# Shaping a nanobody for a SAR86 lysozyme inhibitor domain

A glutamine sits on one strand of the target, its amide able to give and take hydrogen bonds. Around it lie greasy side chains and acidic ones. The target is a C-type lysozyme inhibitor domain-containing protein from the SAR86 cluster, and the binder is a nanobody. Every structure and outcome here is computed, and none has been tested at the bench.

Target sequence: MKIKLLTLMVSTPFFINATEIICAGQGNQGELIAIELNYFEAKKEVQIDDMLYPIQIDNKFAIAWSNTADGVDFVNILSKINGSLQVIMNDEEGNQNLRASLQCVEAKKALF

Starting nanobody: EVQLVESGGGLVQAGGSLRLSCVASGIDISVSKMAWYRQPPGNERDWVATIGPGSTSYADSVKGRFTVSRDNAKNTLYLQMNSLEPEDTATYYCWDWLLNIWGQGTLVTVSS

A model of the two together, with the target as the first chain:
């Protein structure tokens, strides 16, 4: 229910530290893609827009989470080492096709 | 270094029961999509059961006899197999959807 979901999102303030990360690169058709995400290390969650995603792998090398958009399942793997974010389409059998490859940095460390 | 290790297989008479375990490391199974597959001798791997966040599903051939579950505190997936039949004889594999990773398998032999 749209109204109930909006009410829940507004009523749950977050007072914990988040790492703001910005990503940009190309999709598999060459289109420019930009993503802003917040990484909540203590909660093991990633926020993109108004959506929160639980992190399934979080170690010193990478974080990984999944999401579904328009009936397509995605796996997202963000390297802590080189900042690459791979967005992968997964089918039910785990066959993977790369959807996008982005480069990410912490927002406070972005070049200007 | 995601790892899946199955155990609990063995020899059982028809009509008997077994519980298989799959201990996972490097991945948080509480928020993951996991499955059991089986490979009968000389045949292809067949899907048995899937467990995801808030959902379970079963192949028709095992529905009502097998139950998939997990213990999040032990990061362990279970397959409870009841009313076993000789056609359930197979190597049973634990599978992770996120990375498409398989365990080494555990052999179940059901004698008539």
């Amino acid at each position: 229910m749209k109204i109930k979901l909006l009410t829940l999102m507004v009523s749950t303030p977050f007072f914990i530290n988040a790492t703001e990360i910005i990503c940009a690169g190309q999709g598999n058709q060459g289109e420019l893609i930009a993503i802003e995400l917040n990484y909540f290390e203590a909660k093991k969650e990633v926020q993109i827009d108004d959506m929160l995603y639980p992190i399934q792998i979080d170690n010193k090398f990478a974080i990984a989470w999944s999401n579904t958009a328009d009936g397509v399942d995605f796996v997202n793997i963000l390297s802590k080492i080189n900042g690459s974010l791979q967005v992968i389409m997964n089918d039910e059998e785990g066959n993977q096709n790369l959807r996008a490859s982005l480069q990410c940095v912490e927002a406070k460390k972005a070049l200007f | 270094e995601v790892q899946l290790v199955e155990s609990g297989g063995g020899l059982v008479q028809a009509g008997g029961s077994l519980r298989l375990s799959c201990v996972a490391s490097g991945i948080d199974i509480s928020v993951s999509k996991m499955a059991w597959y089986r490979q009968p001798p000389g045949n292809e791997r067949d899907w048995v059961a899937t467990i995801g966040p808030g959902s379970t599903s079963y192949a028709d051939s095992v529905k009502g006899r097998f139950t998939v579950s997990r213990d999040n505190a032990k990061n362990t997936l279970y397959l409870q197999m009841n009313s076993l039949e000789p056609e359930d004889t197979a190597t049973y594999y634990c599978w992770d959807w996120l990375l498409n990773i398989w365990g080494q398998g555990t052999l179940v032999t059901v004698s008539s």

Numbering runs sequentially along each chain, without an antibody scheme. The glutamine is the target's Gln56, which the binder's CDR1 and CDR3 loops both meet. Each round alters the baseline, the best design so far.

## Round 1: p.Leu98Tyr and p.Asn100Ile

Problem: In the binder's CDR3, Leu98 rests against the target's Gln56, Ile57 and Val75, and Asn100 against its Gly94. Is predicted binding impaired by p.Leu98Tyr with p.Asn100Ile?

Solution: Yes, impaired, and the baseline stays. The variant cannot be placed reliably on the target. Tyrosine adds bulk and isoleucine removes a polar amide, and either could be responsible.

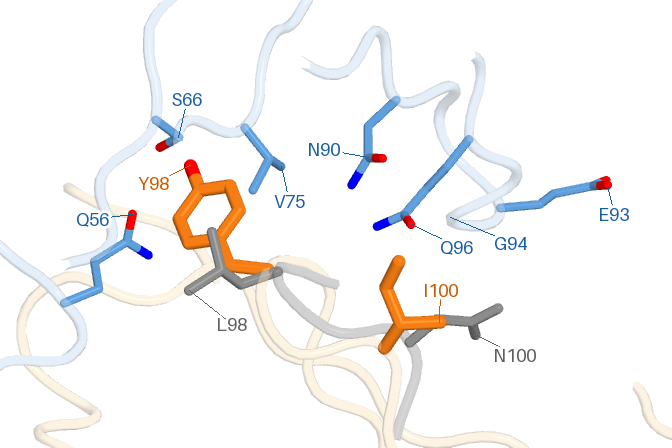
Substitutions p.Leu98Tyr and p.Asn100Ile, overlaid on the earlier pose, with old side chains gray, new ones orange and target residues, including Gln56, Val75 and Gly94, blue. Each close-up shows one of several predicted models, with close polar atoms joined by dashes; some don't hold up in repeat predictions, and the text doesn't count them.

## Round 2: p.Leu98Met

Problem: Binder Leu98 offers a branched side chain to target Gln56, Ile57 and Val75. Is p.Leu98Met likely to make the modelled binder stickier?

Solution: Yes, likely stickier, and this becomes the baseline. Met98 gives up Ile57 but keeps Gln56 and Val75, reaches the target's Ala64, Trp65 and Ser66, and forms a backbone hydrogen bond to its Gln96. A flexible, unbranched chain probably follows this strand surface more closely.

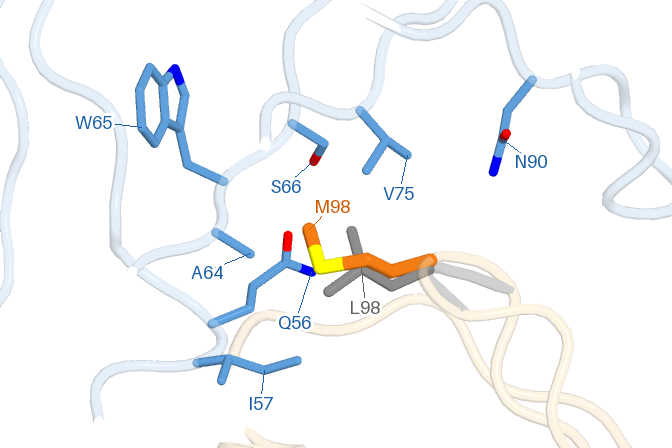
Substitution p.Leu98Met with target Gln56, Ala64, Trp65, Ser66 and Val75.

## Round 3: p.Gly26Ala

Problem: Gly26, in the binder's CDR1, only grazes target Gln56 and Ile57. Is p.Gly26Ala predicted to strengthen or weaken binding?

Solution: It is predicted to weaken it greatly, so Gly26 stays. No dependable binding arrangement emerges. Such faint contacts cannot explain the loss, but glycine allows backbone angles that other residues resist, and the loop may need them.

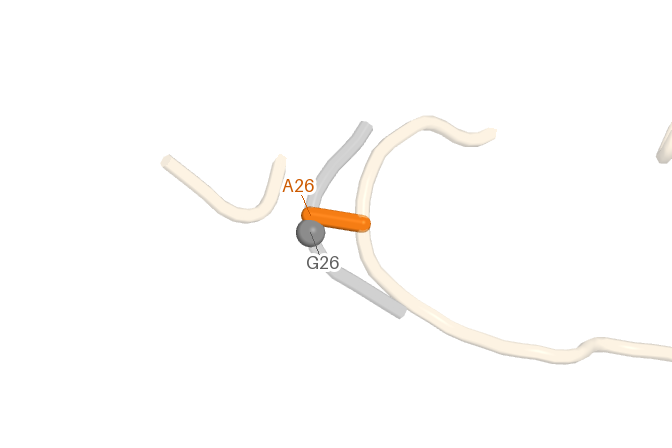
Substitution p.Gly26Ala, with no target residue near enough to draw.

## Round 4: p.Gly26Met

Problem: Binder Gly26 has no side chain to extend toward target Gln56 and Ile57. After p.Gly26Met, does predicted binding go down?

Solution: Yes, it goes far down, and the baseline holds. The complex is again uncertain. A similar cost for small and long side chains points toward loop shape as the cause.

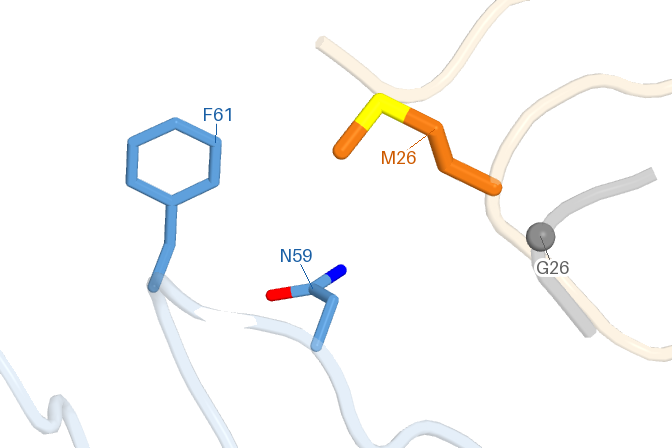
Substitution p.Gly26Met with target Asn59 and Phe61.

## Round 5: p.Ile27Leu

Problem: Ile27 of the binder's CDR1 leans on target Ile57. Would p.Ile27Leu tighten or loosen the modelled grip?

Solution: Neither, likely, so Ile27 remains. Leu27 merely brushes target Gln56 and Ile57. That the firmer contact fades at no clear cost suggests it contributes little.

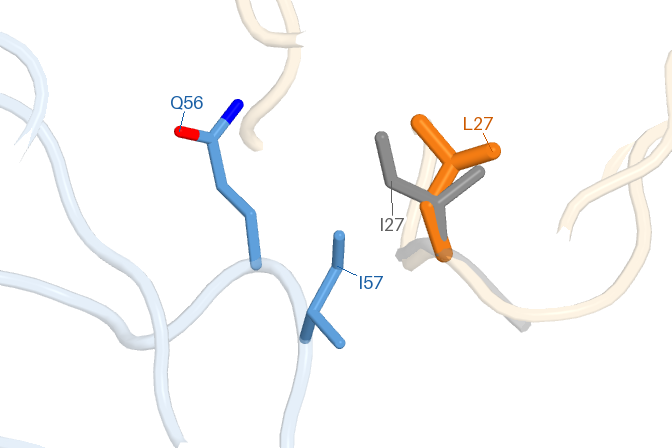
Substitution p.Ile27Leu with target Gln56 and Ile57.

## Round 6: p.Val31Leu

Problem: Binder Val31, in CDR1, nestles against target Pro54 and Gln56, with a backbone hydrogen bond to the latter. Is predicted binding impaired by p.Val31Leu?

Solution: Yes, impaired, and valine is kept. The variant's position on the target is unclear. Leucine is just as greasy but longer, so it may overfill a snug space.

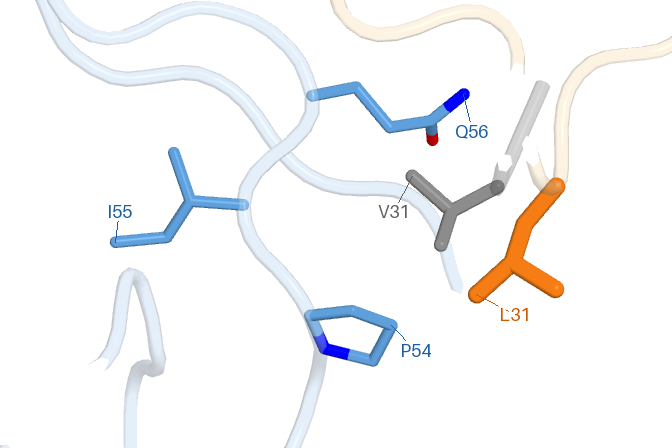
Substitution p.Val31Leu with target Pro54, Ile55 and Gln56.

## Round 7: p.Ser32Glu

Problem: Binder Ser32, in CDR1, hydrogen-bonds to target Gln56 in the starting design but only skims it in the baseline. Is p.Ser32Glu likely to make the modelled binder stickier?

Solution: No, likely far less sticky, and it is dropped. No trustworthy complex is found. Glutamate may be too long here, and its charge may sit badly opposite an already acidic site.

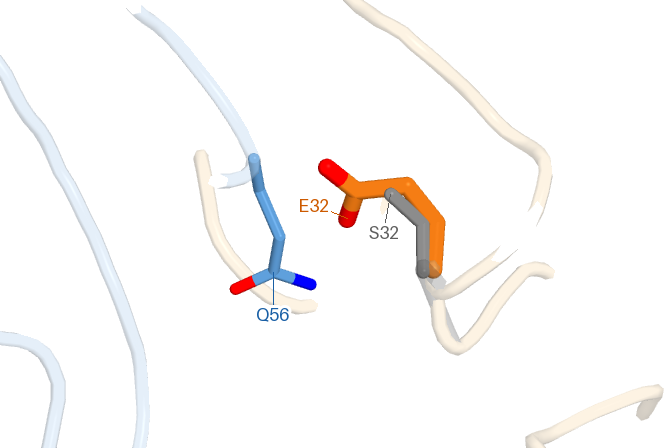
Substitution p.Ser32Glu, overlaid on the earlier pose, with target Gln56.

## Round 8: p.Ile27Phe and p.Trp97Phe

Problem: Binder Ile27 touches target Ile57. Binder Trp97, in CDR3, lies against target Ser66, Asp73, Val75, Asn90 and Glu92, with hydrogen bonds involving backbone atoms to Asn90 and Asp91. Are p.Ile27Phe and p.Trp97Phe together predicted to strengthen or weaken binding?

Solution: They are predicted to weaken it greatly, and neither is kept. The binder's placement becomes uncertain. Phenylalanine lacks tryptophan's breadth and ring NH, making position 97 the natural suspect, though the pair cannot settle that.

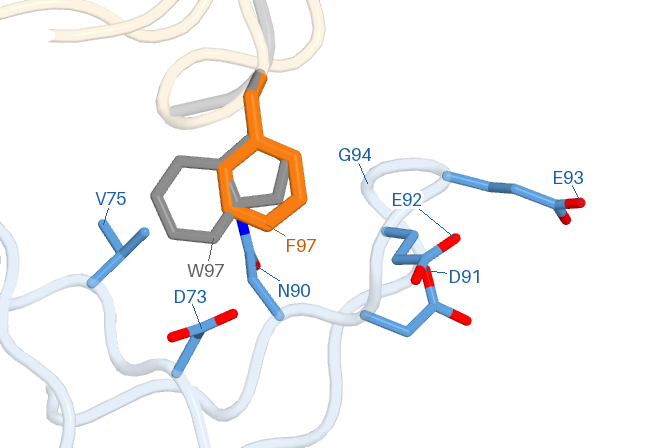
Substitution p.Trp97Phe, overlaid on the earlier pose, with target Asp73, Val75, Asn90 and Asp91.

## Round 9: p.Trp97Gln

Problem: Binder Trp97 spans the target from Ser66 and Val75 to Glu92 and hydrogen-bonds to the backbone of Asp91. After p.Trp97Gln alone, does predicted binding go down?

Solution: Yes, steeply, so Trp97 stays. The variant finds no convincing seat. Glutamine can donate a hydrogen bond but has no broad ring, so this patch probably wants both features together.

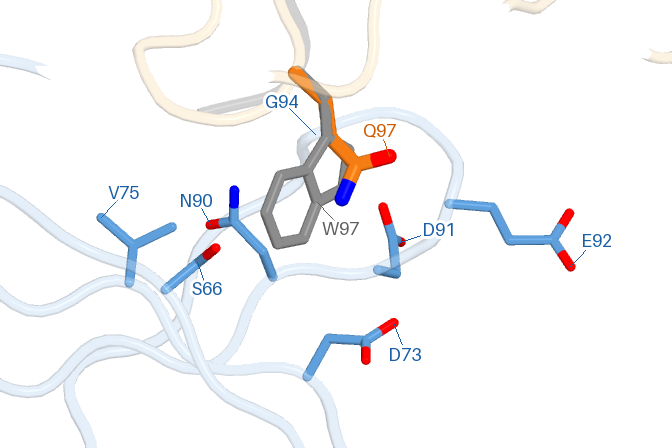
Substitution p.Trp97Gln, overlaid on the earlier pose, with target Ser66, Val75, Asp91 and Glu92.

## Round 10: p.Gly26Ser and p.Met98Phe

Problem: Binder Gly26 skims target Gln56 and Ile57. Binder Met98 covers target Gln56, Ala64, Trp65, Ser66 and Val75, with a backbone hydrogen bond to Gln96. Would p.Gly26Ser with p.Met98Phe tighten or loosen the modelled grip?

Solution: Loosen it, leaving the baseline unchanged. Ser26 just grazes Ile57, while Phe98 keeps methionine's packing and adds Ile57 but loses the Gln96 bond. Binder Ile27 also leaves Ile57, and binder Val31 loses its hydrogen bond to Gln56. Either substitution may have nudged CDR1 out of place.

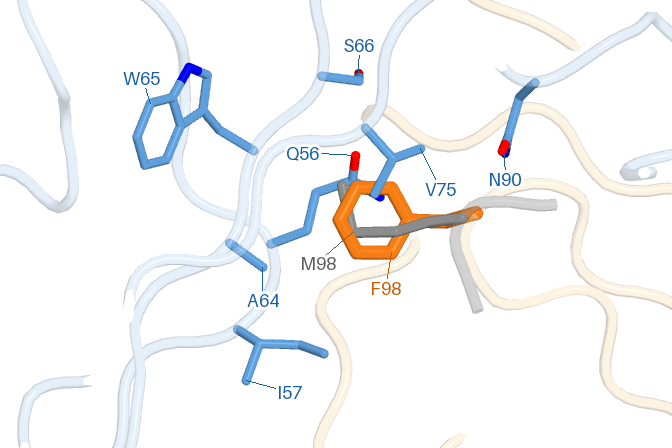
Substitution p.Met98Phe with target Gln56, Ile57, Ala64, Trp65 and Val75.

## Round 11: p.Val31Phe and p.Leu99Phe

Problem: Binder Val31 meets target Pro54 and Gln56, while Leu99, in CDR3, meets target Ile57. Is predicted binding impaired by p.Val31Phe with p.Leu99Phe?

Solution: Yes, severely, and both are set aside. The complex cannot be modelled with confidence. Crowding at position 31 would fit round 6, but the ring at 99 may also contribute.

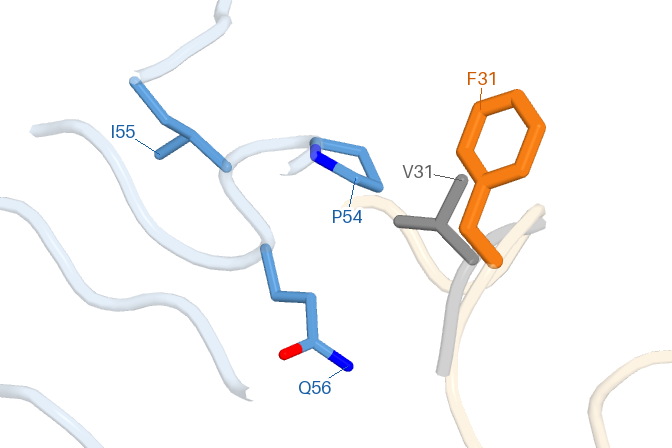
Substitution p.Val31Phe, overlaid on the earlier pose, with target Pro54, Ile55 and Gln56.

## Round 12: p.Trp95His

Problem: Trp95, at the start of the binder's CDR3, lies against the target loop residue Glu93 and neighbouring Gly94. Is p.Trp95His likely to make the modelled binder stickier?

Solution: No, likely much less sticky, so Trp95 remains. No reliable arrangement results. The smaller, more polar histidine may cover this loop poorly or give CDR3 less support.

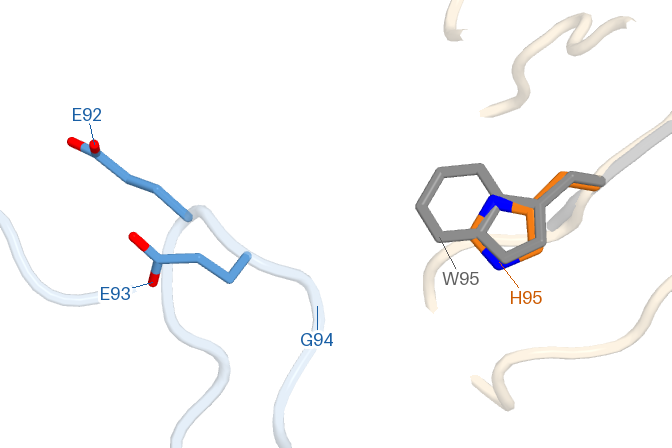
Substitution p.Trp95His with target Glu92, Glu93 and Gly94.

## Round 13: p.Ser32Ala and p.Lys33Arg

Problem: Ser32 and Lys33, in the binder's CDR1, each make only glancing contact with target Gln56. Are p.Ser32Ala and p.Lys33Arg together predicted to strengthen or weaken binding?

Solution: They are predicted to strengthen it, and both join the baseline. Ala32 still only brushes Gln56, while Arg33 forms a salt bridge with target Asp73. The gain comes even though binder Val31 loses its backbone hydrogen bond to Gln56. Arginine's longer reach and broad charged tip are a plausible reason, but neither substitution is tested alone.

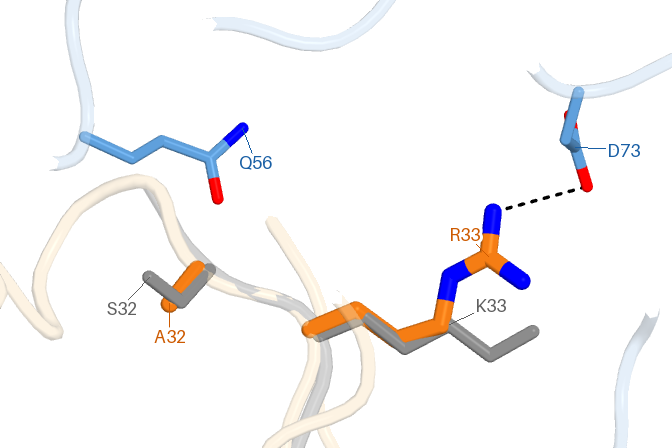
Substitutions p.Ser32Ala and p.Lys33Arg with target Gln56 and Asp73.

## Round 14: p.Ile27Met

Problem: Binder Ile27 rests on target Ile57. After p.Ile27Met, does predicted binding go down?

Solution: No, it goes up instead, and Met27 enters the baseline. The side chain now settles against target Gln56 in place of Ile57. An unbranched chain can probably lie along the glutamine, which leucine only brushes in round 5.

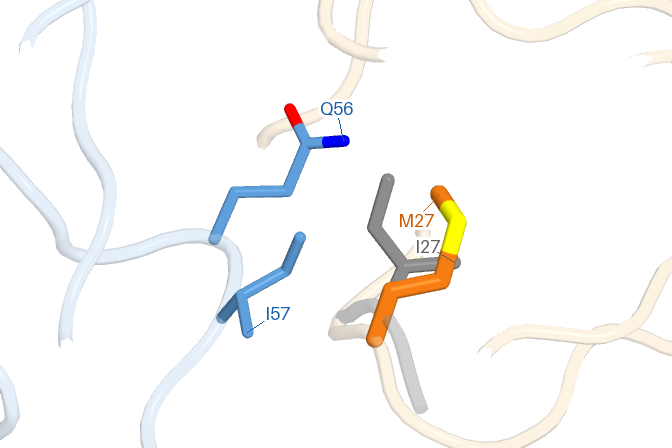
Substitution p.Ile27Met with target Gln56 and Ile57.

## Round 15: p.Asp96Leu

Problem: In the current baseline, Asp96 of the binder's CDR3 hydrogen-bonds to target Gln56. Would p.Asp96Leu tighten or loosen the modelled grip?

Solution: Loosen it considerably, so Asp96 stays. Leu96 makes no lasting contact with the target, and binder Ala32, which by now sits against Gln56, loses that contact. Leucine's side chain cannot accept a hydrogen bond, probably leaving the glutamine less well held.

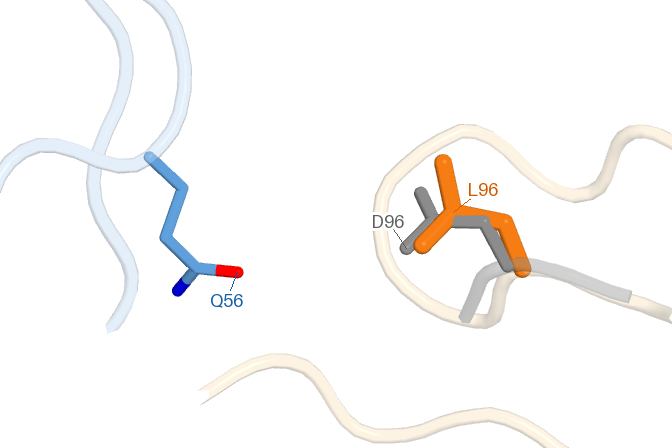
Substitution p.Asp96Leu with target Gln56.

## Round 16: p.Leu99Asp

Problem: Binder Leu99 makes a nonpolar contact with target Ile57. Is predicted binding impaired by p.Leu99Asp?

Solution: Yes, heavily, and the baseline stands. The binder has no well-defined placement. A carboxylate pressed against isoleucine would probably shed water without gaining a polar partner.

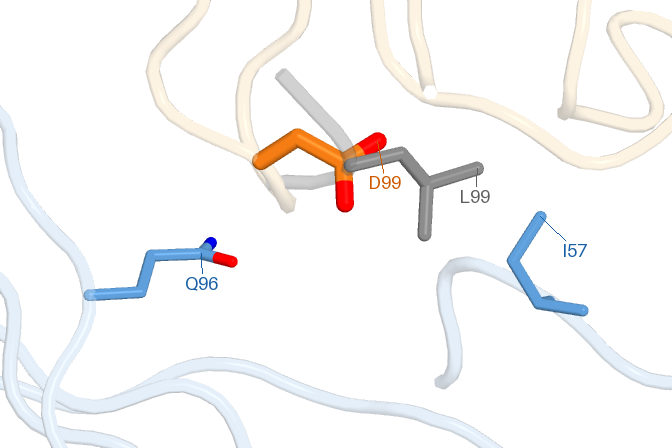
Substitution p.Leu99Asp with target Ile57 and Gln96.

## Round 17: p.Leu99Lys

Problem: Binder Leu99 still covers target Ile57. Is p.Leu99Lys, with its positive charge, likely to make the modelled binder stickier?

Solution: No, likely far less sticky, and leucine is retained. The complex is again unresolved. Both charges fare poorly, suggesting that this spot prefers a nonpolar partner despite the acids elsewhere in the site.

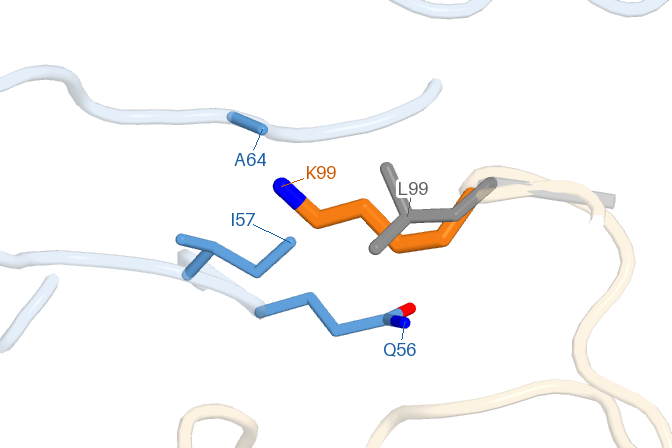
Substitution p.Leu99Lys, overlaid on the earlier pose, with target Gln56, Ile57 and Ala64.

## Round 18: p.Val31Thr and p.Asn100Thr

Problem: Binder Val31 sits against target Pro54 and Gln56. Binder Asn100 touches target Gly94 and now hydrogen-bonds to its backbone. Are p.Val31Thr and p.Asn100Thr together predicted to strengthen or weaken binding?

Solution: They are predicted to weaken it greatly, and neither is carried forward. No credible complex emerges. Threonine keeps valine's shape at 31 but adds polarity, and at 100 it may be too short to reach Gly94. Either could explain the loss.

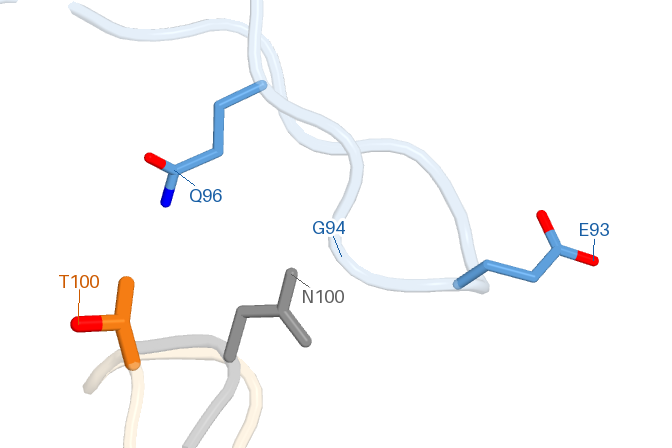
Substitution p.Asn100Thr, overlaid on the earlier pose, with target Glu93, Gly94 and Gln96.

## The resulting design

The overall best is the round 14 design, carrying p.Ile27Met, p.Ser32Ala, p.Lys33Arg and p.Leu98Met. It is predicted to bind far better than the start, with a confidently modelled interface.

Final nanobody: EVQLVESGGGLVQAGGSLRLSCVASGMDISVARMAWYRQPPGNERDWVATIGPGSTSYADSVKGRFTVSRDNAKNTLYLQMNSLEPEDTATYYCWDWMLNIWGQGTLVTVSS

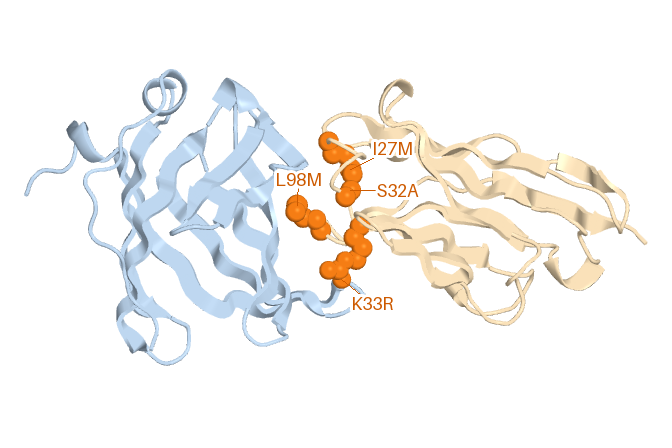
The whole final complex, with the target pale blue, the binder pale orange and side chains that differ from the start as orange spheres.

## What this target wants

The predictions favor surrounding target Gln56. Binder Met27, Val31, Ala32 and Met98 lie against it, Asp28 pairs with its backbone, and Asp96 hydrogen-bonds to it. Flexible methionines suit positions 27 and 98, a compact nonpolar residue suits 31, and a hydrogen-bond acceptor suits 96.

Beyond that, they favor tryptophan at binder position 97 for the patch around target Val75 and Asn90, tryptophan at 95 beside target Glu93, and leucine at 99 against target Ile57. Arginine at 33, facing target Asp73, is favored in company with Ala32. Binder Asn100 is worth keeping opposite target Gly94, though it is never varied alone.

The predictions argue against replacing binder Gly26, enlarging Val31, putting glutamate at 32, shrinking Trp95 or Trp97, making position 96 greasy, or placing either charge at 99.